Researcher: The target is ribosome-binding factor A from Mycoplasmatota: MPKISIQKKESYYHQLIAQIINENLSEKFEVSVTAVKLSNDGSHLRVYFSFLKNDKKSLEYLENAKGFIKHKLAQQSTTYKVPELHFELDTVAKEVEKIDKLIKKIHQNDKKENQ

The starting nanobody, numbered sequentially along the chain, is: QVQLQESGGGVVGPGGSLRLACAFSGRLDNLKIIAWFRQTPGEERDFVAAITISGRDTSYGDFVEGRFTITRDNAKNTVNLQMNFLKPEDTADYYCAAIFVYSPRVLSIYWGQGTQVTVSS

Modeller: Every structure and every effect on binding here is a model's prediction, not a measurement.

Researcher: What does Ile99Leu do in the binder's CDR3?

Modeller: Predicted binding is essentially unchanged, so the starting design remains the incumbent, the best so far. Both side chains rest against the target's own Ile99, which suggests that this hydrophobic contact accepts either shape.

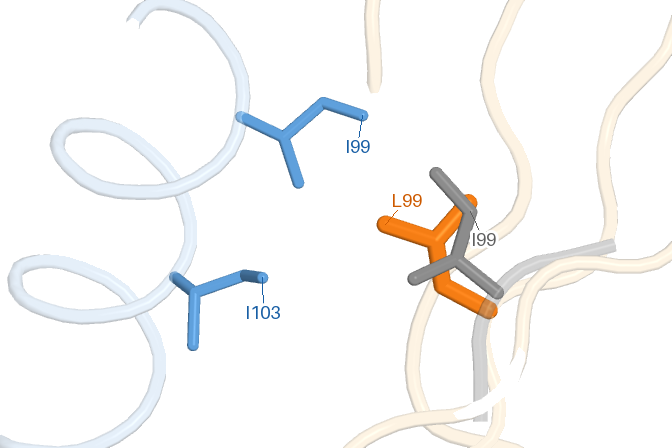
Ile99Leu beside target Ile99 and Ile103, with the old side chain gray, the new one orange and target residues blue. In every panel, a dashed line is a polar contact in that particular model; only those that persist from model to model count as bonds in the text.

Researcher: And Leu107Ser, also in CDR3?

Modeller: It is predicted to strengthen binding and is carried forward. Leucine lay against target Ser32 and Ile103 while its backbone hydrogen-bonded to Val31 and Val33. Serine keeps that strand pairing and trades the packing for a hydrogen bond to Ser32. A small polar side chain seems to suit this polar neighbour better.

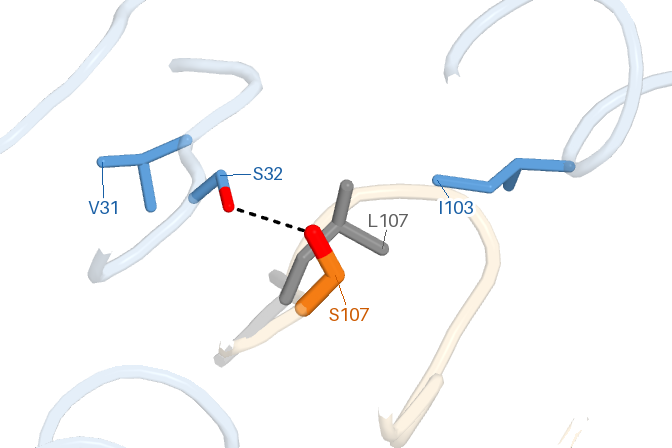
Leu107Ser with target Val31, Ser32 and Ile103.

Researcher: What about Ile99Val, Pro104Thr and Tyr110Asp together in CDR3?

Modeller: That variant is far less likely to bind, by the model, which cannot place it reliably. The original residues touched target Ile99, His107 and the Ser11 to Gln15 region, respectively. Losing hydrophobic surface, proline's rigidity or the aromatic ring could each contribute.

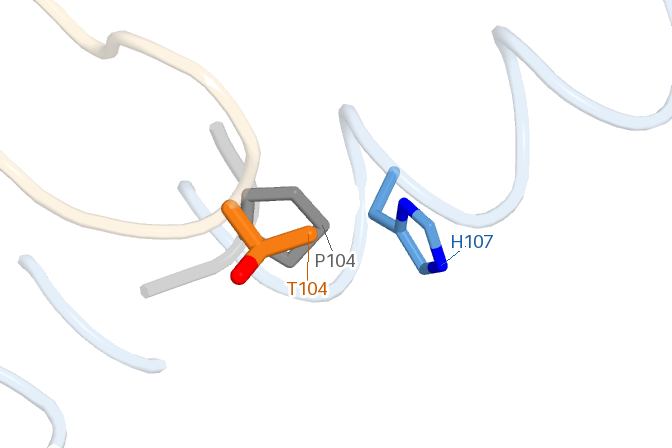
Pro104Thr laid onto the earlier design's pose, beside target His107.

Researcher: How do Lys32Asn and Ala35Phe in CDR1 fare with Thr58Met in CDR2?

Modeller: Predicted binding is much weaker, and the pose is uncertain. The lysine lay against target Ile106, while the alanine and threonine only grazed target Ile99 and Leu102. Asparagine offers less nonpolar reach, and the two larger replacements may not fit.

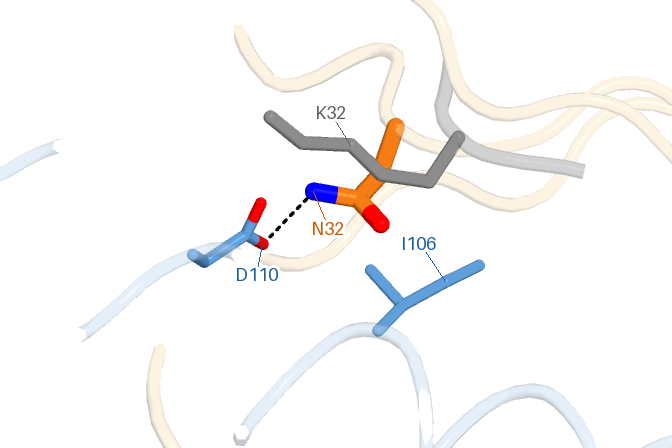
Lys32Asn with target Ile106 and Asp110.

Researcher: Take Val101Leu, Tyr102His and Ser108Arg in CDR3.

Modeller: They are predicted to weaken binding greatly, leaving no dependable pose. Valine met target Ile103, tyrosine met Ala18 and Asn22, and serine sat against His14 and Val33. Leucine or the much longer arginine might crowd those sites, but no change is isolated.

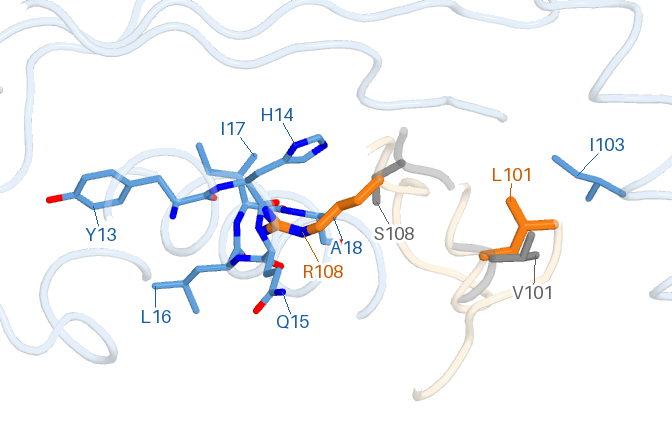
Ser108Arg and Val101Leu laid onto the earlier design's pose, with target residues including His14, Ala18 and Ile103.

Researcher: What happens with Arg56Ser in CDR2?

Modeller: Predicted binding stays about level, and the incumbent stands. Arginine touched target Asn109 and formed a salt bridge with Glu113, whereas serine makes no lasting contact. The binder's Asp57 gains a salt bridge to target Lys105, which may compensate.

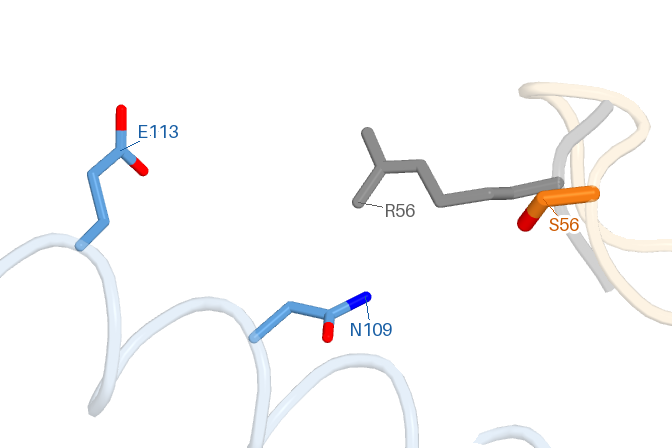
Arg56Ser with target Asn109 and Glu113.

Researcher: And Arg56Glu in CDR2 with Tyr102His and Tyr110His in CDR3?

Modeller: The variant is less likely to bind, by the model. Glutamate gives up the salt bridge to target Glu113 and carries the same charge as that former partner. Both histidines preserve the tyrosines' packing partners, but position 110 loses its hydrogen bond to the target's Gln15 backbone. Either loss could matter.

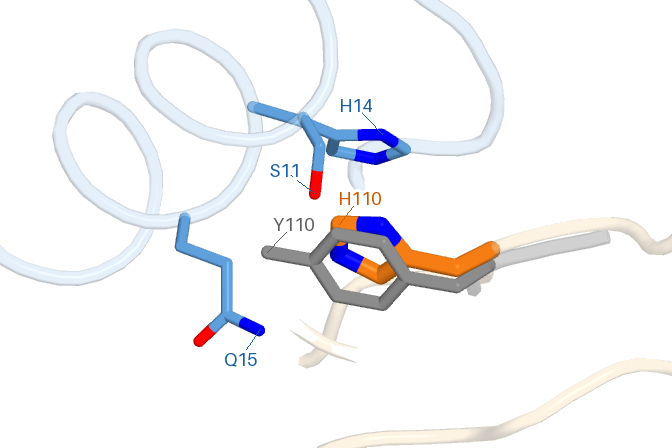
Tyr110His with target Ser11, His14 and Gln15.

Researcher: What of Thr58Ser in CDR2 with Ser103Gly and Ile109Leu in CDR3?

Modeller: Predicted binding is stronger, and all three join the incumbent. Position 58 still only brushes target Leu102. Leu109 keeps the pairing with target Val33 and adds a backbone hydrogen bond to His14. Gly103 loses serine's hydrogen bond to target Asn22, but the binder's Tyr102 gains one through its backbone. The loop may settle better, though the credit cannot be divided.

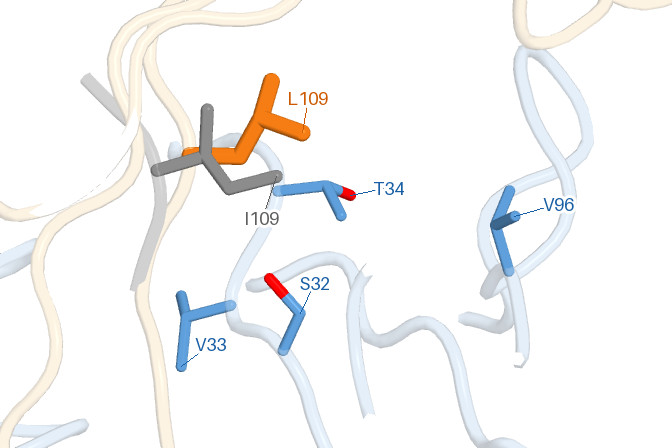
Ile109Leu with target Ser32, Val33, Thr34 and Val96.

Researcher: How about Ile33Tyr, Ser58Leu and Ser107Tyr, one in each CDR?

Modeller: By the model, this variant is much less likely to bind, and its placement is unreliable. The isoleucine nestled against target Leu102 and Ile106, Ser58 skimmed Leu102, and Ser107 hydrogen-bonded to Ser32 within the strand pairing. Every replacement is larger, so crowding is plausible.

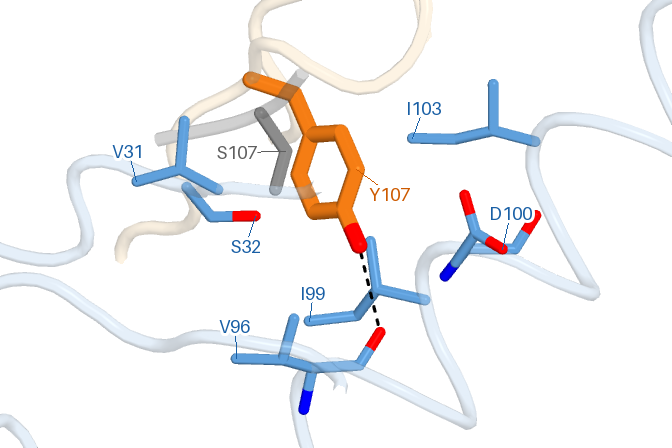
Ser107Tyr with target residues including Val31, Ser32 and Ile103.

Researcher: What does Ile53Thr do in CDR2?

Modeller: It is predicted to weaken binding, so it is set aside. Neither residue makes a persistent target contact. Small shifts occur elsewhere, including the binder's Arg45 losing its packing against target Val92, but the contacts don't explain the result.

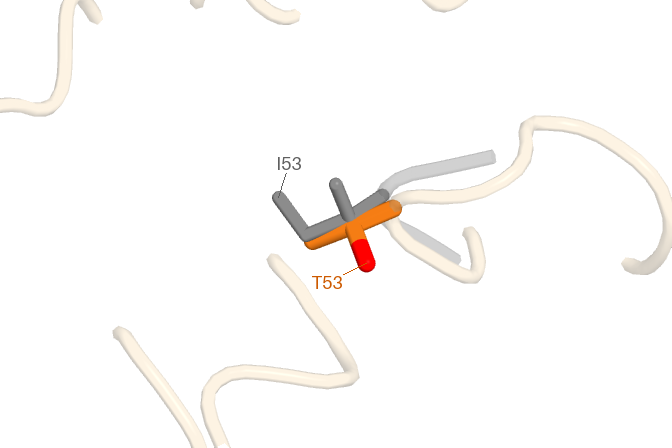
Ile53Thr, with no target residue close enough to draw.

Researcher: And Leu31Ile in CDR1?

Modeller: It makes no real difference to predicted binding, and the incumbent stays. Neither hydrophobic side chain engages the target, and the binder's framework gains some contacts while losing others around target Val92 to Glu95.

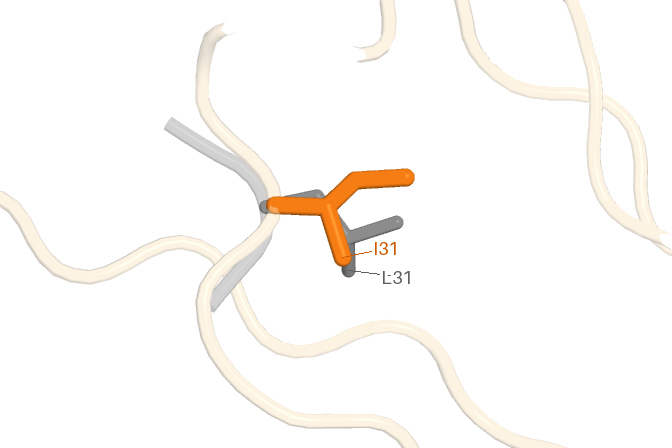
Leu31Ile, with no target residue near enough to show.

Researcher: What about Ala35Glu in CDR1 with Arg105Asn and Tyr110Ser in CDR3?

Modeller: Predicted binding is about the same, so they are not kept. Glu35 sits near the like-charged target Glu95, and Ser110 loses tyrosine's contact with His14. Asn105 gives up a salt bridge to target Glu30, but hydrogen-bonds to the Ser26 backbone and retains the pairing with Val31. That pairing may matter more than the charge, or gains and losses may cancel.

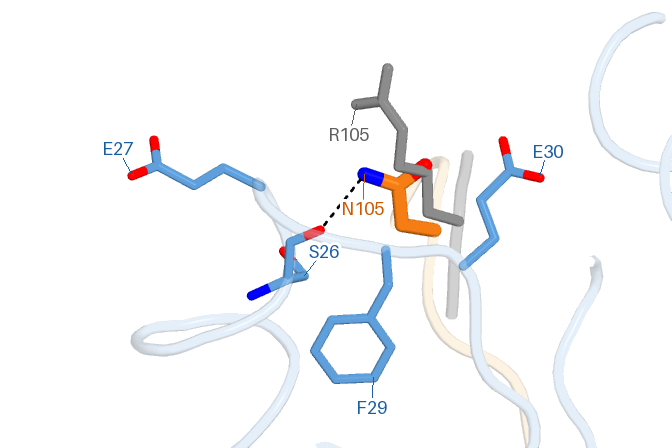
Arg105Asn with target Ser26, Glu27, Phe29 and Glu30.

Researcher: Suppose Leu31Ile and Ile53Thr come together with Phe100His in CDR3.

Modeller: That variant is more likely to bind, by the model, and becomes the incumbent. None of these positions holds a steady target contact, before or after. Alone, Leu31Ile was neutral and Ile53Thr unfavorable, so Phe100His or the combination may act indirectly, perhaps through loop shape. The contacts leave the gain unexplained.

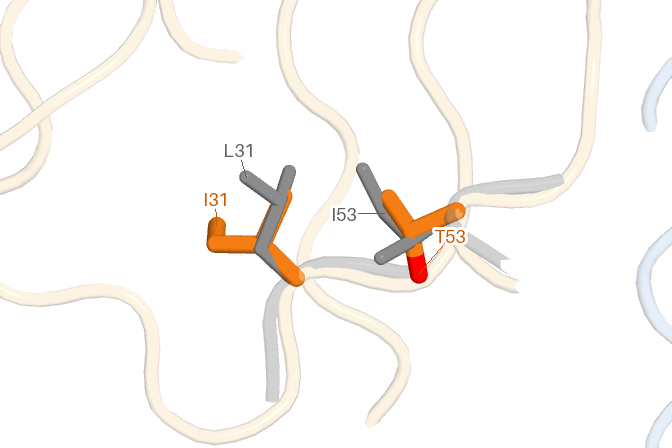
Leu31Ile and Ile53Thr, with no target residue close enough to draw.

Researcher: What does Leu109Ile do in CDR3?

Modeller: It is predicted to weaken binding sharply, and the model no longer settles on a pose. Leucine's backbone hydrogen-bonded to target His14 and Val33. Isoleucine branches closer to the backbone and might disturb that geometry. Yet it paired with Val33 in the starting design, so the penalty appears to depend on the other changes made since.

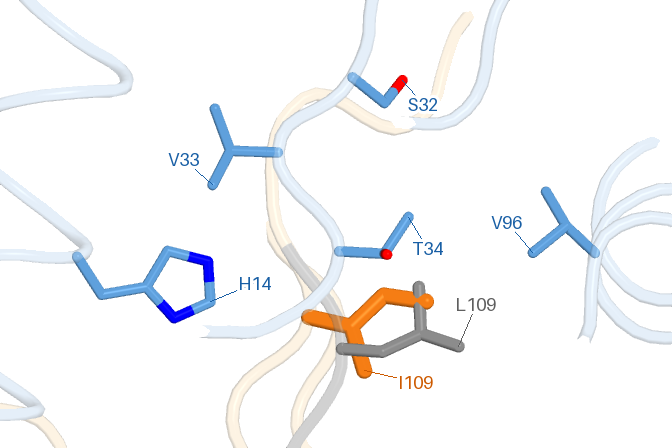
Leu109Ile with target residues including His14, Val33 and Thr34.

Researcher: And Arg56Lys in CDR2 with Tyr102Arg and Ser107Gln in CDR3?

Modeller: Predicted binding is far weaker, with no trustworthy placement. Arg56 only grazed target Asn109, but Tyr102 covered Ala18, Gln19 and Asn22, and Ser107 hydrogen-bonded along Val31 to Val33. Replacing the ring with a flexible charged chain, or lengthening the serine, seems the likelier cause.

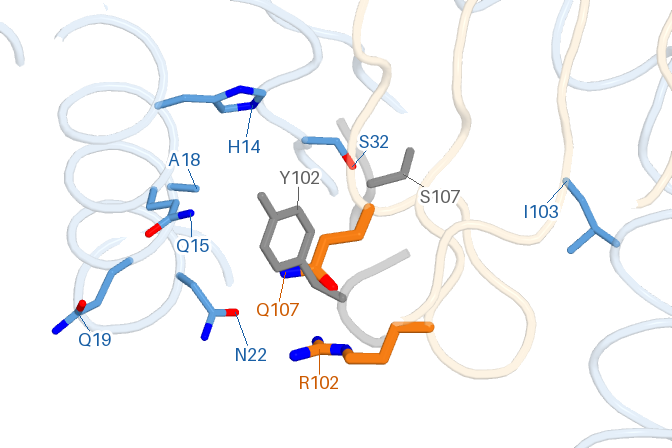
Ser107Gln and Tyr102Arg with target residues including Ala18, Asn22 and Ser32.

Researcher: What about Pro104Ser alone, in CDR3?

Modeller: The variant is far less likely to bind, by the model, and its pose is uncertain. Proline lay against target His107. Its ring also restricts the backbone, so it may hold the loop in a shape that the more flexible serine cannot maintain.

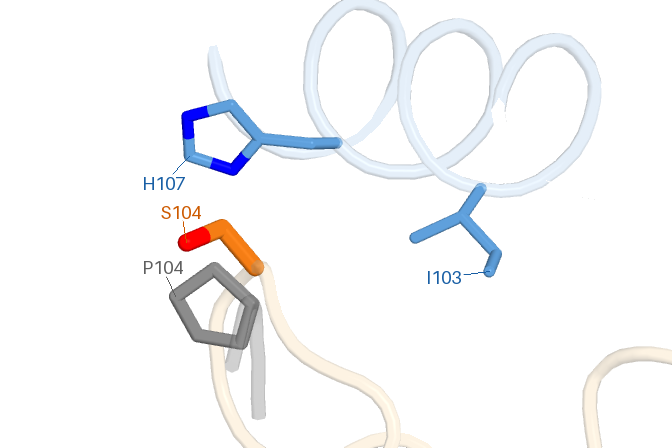
Pro104Ser with target Ile103 and His107.

Researcher: How do Arg27Gln, Ile51Thr and Tyr102Pro fare, one in each CDR?

Modeller: They are predicted to weaken binding greatly. Position 27 still skims target Gln15, and position 51 loses a faint contact with Leu102. Proline keeps hold of target Asn22 but no longer covers Ala18 and Gln19. That lost surface is a plausible cause, though it is not isolated.

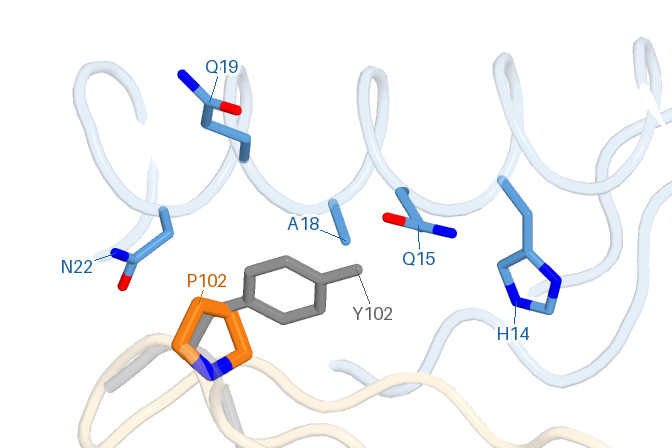
Tyr102Pro with target residues including Ala18, Gln19 and Asn22.

Researcher: And Ala50Tyr in CDR2?

Modeller: Predicted binding is weaker. Tyrosine presses against target Leu102, which alanine hardly reached, but the binder's Lys32, Phe47 and Asp57 lose their packing with target Ile106, Ile99 and Lys105, respectively. The ring may push that helix away from its other partners.

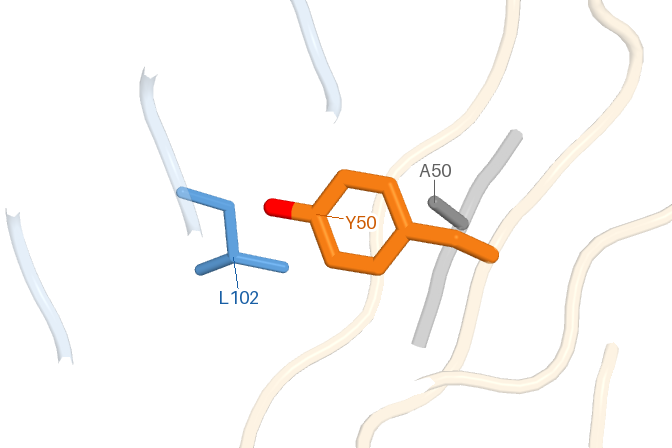
Ala50Tyr beside target Leu102.

Researcher: What of Thr52Leu in CDR2 with Pro104Leu and Tyr110Met in CDR3?

Modeller: The model finds this variant much less likely to bind and cannot position it with confidence. The original residues met target Ile106, His107 and His14, respectively. Losing the proline could be enough, as Pro104Ser suggests, though the other changes may contribute.

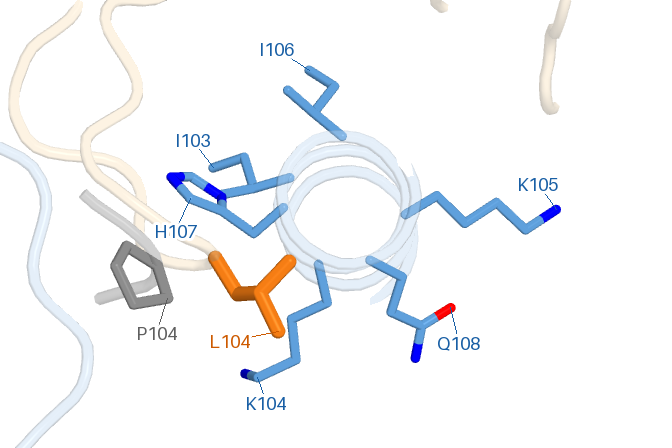
Pro104Leu laid onto the earlier design's pose, with target residues including Ile103, Ile106 and His107.

Researcher: Which design is best overall?

Modeller: The incumbent carrying Leu31Ile, Ile53Thr, Thr58Ser, Phe100His, Ser103Gly, Leu107Ser and Ile109Leu. Its predicted binding is far stronger than the starting design's, and the model is confident in its interface. Its sequence is: QVQLQESGGGVVGPGGSLRLACAFSGRLDNIKIIAWFRQTPGEERDFVAAITTSGRDSSYGDFVEGRFTITRDNAKNTVNLQMNFLKPEDTADYYCAAIHVYGPRVSSLYWGQGTQVTVSS

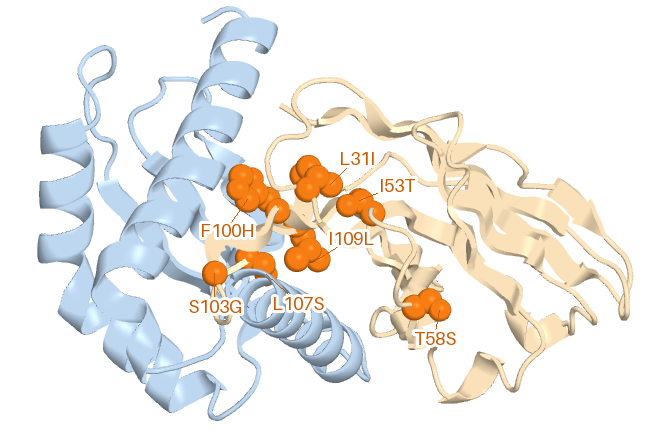
The final complex, target pale blue and binder pale orange, with side chains that differ from the start as orange spheres.

Researcher: So what does this target want from a binder?

Modeller: The predictions favor a CDR3 that pairs with the target's Val31 to Val33 strand through the backbones of binder positions 105, 107 and 109. Position 107 does best with a small hydrogen-bonding serine, and 109 with leucine in the final context. They also favor proline at 104 against target His107, and tyrosine at 102 across Ala18, Gln19 and Asn22, although that tyrosine was never changed alone.

The target's hydrophobic helix face, Ile99, Leu102, Ile103 and Ile106, is met by nonpolar binder side chains, including Ile33, Phe47, Ile99 and Val101. Around it, the binder's Arg45, Asp46, Asp57 and Asp62 form salt bridges with target Asp90, Lys94, Lys105 and Lys98, respectively. Binder positions 56, 105 and 110 appear more forgiving in their side chains.

The predictions argue against replacing Pro104, adding bulk at position 50 or, less certainly, putting large side chains at 107. Even a conservative change, or one away from the target, needs judging in the design that will carry it.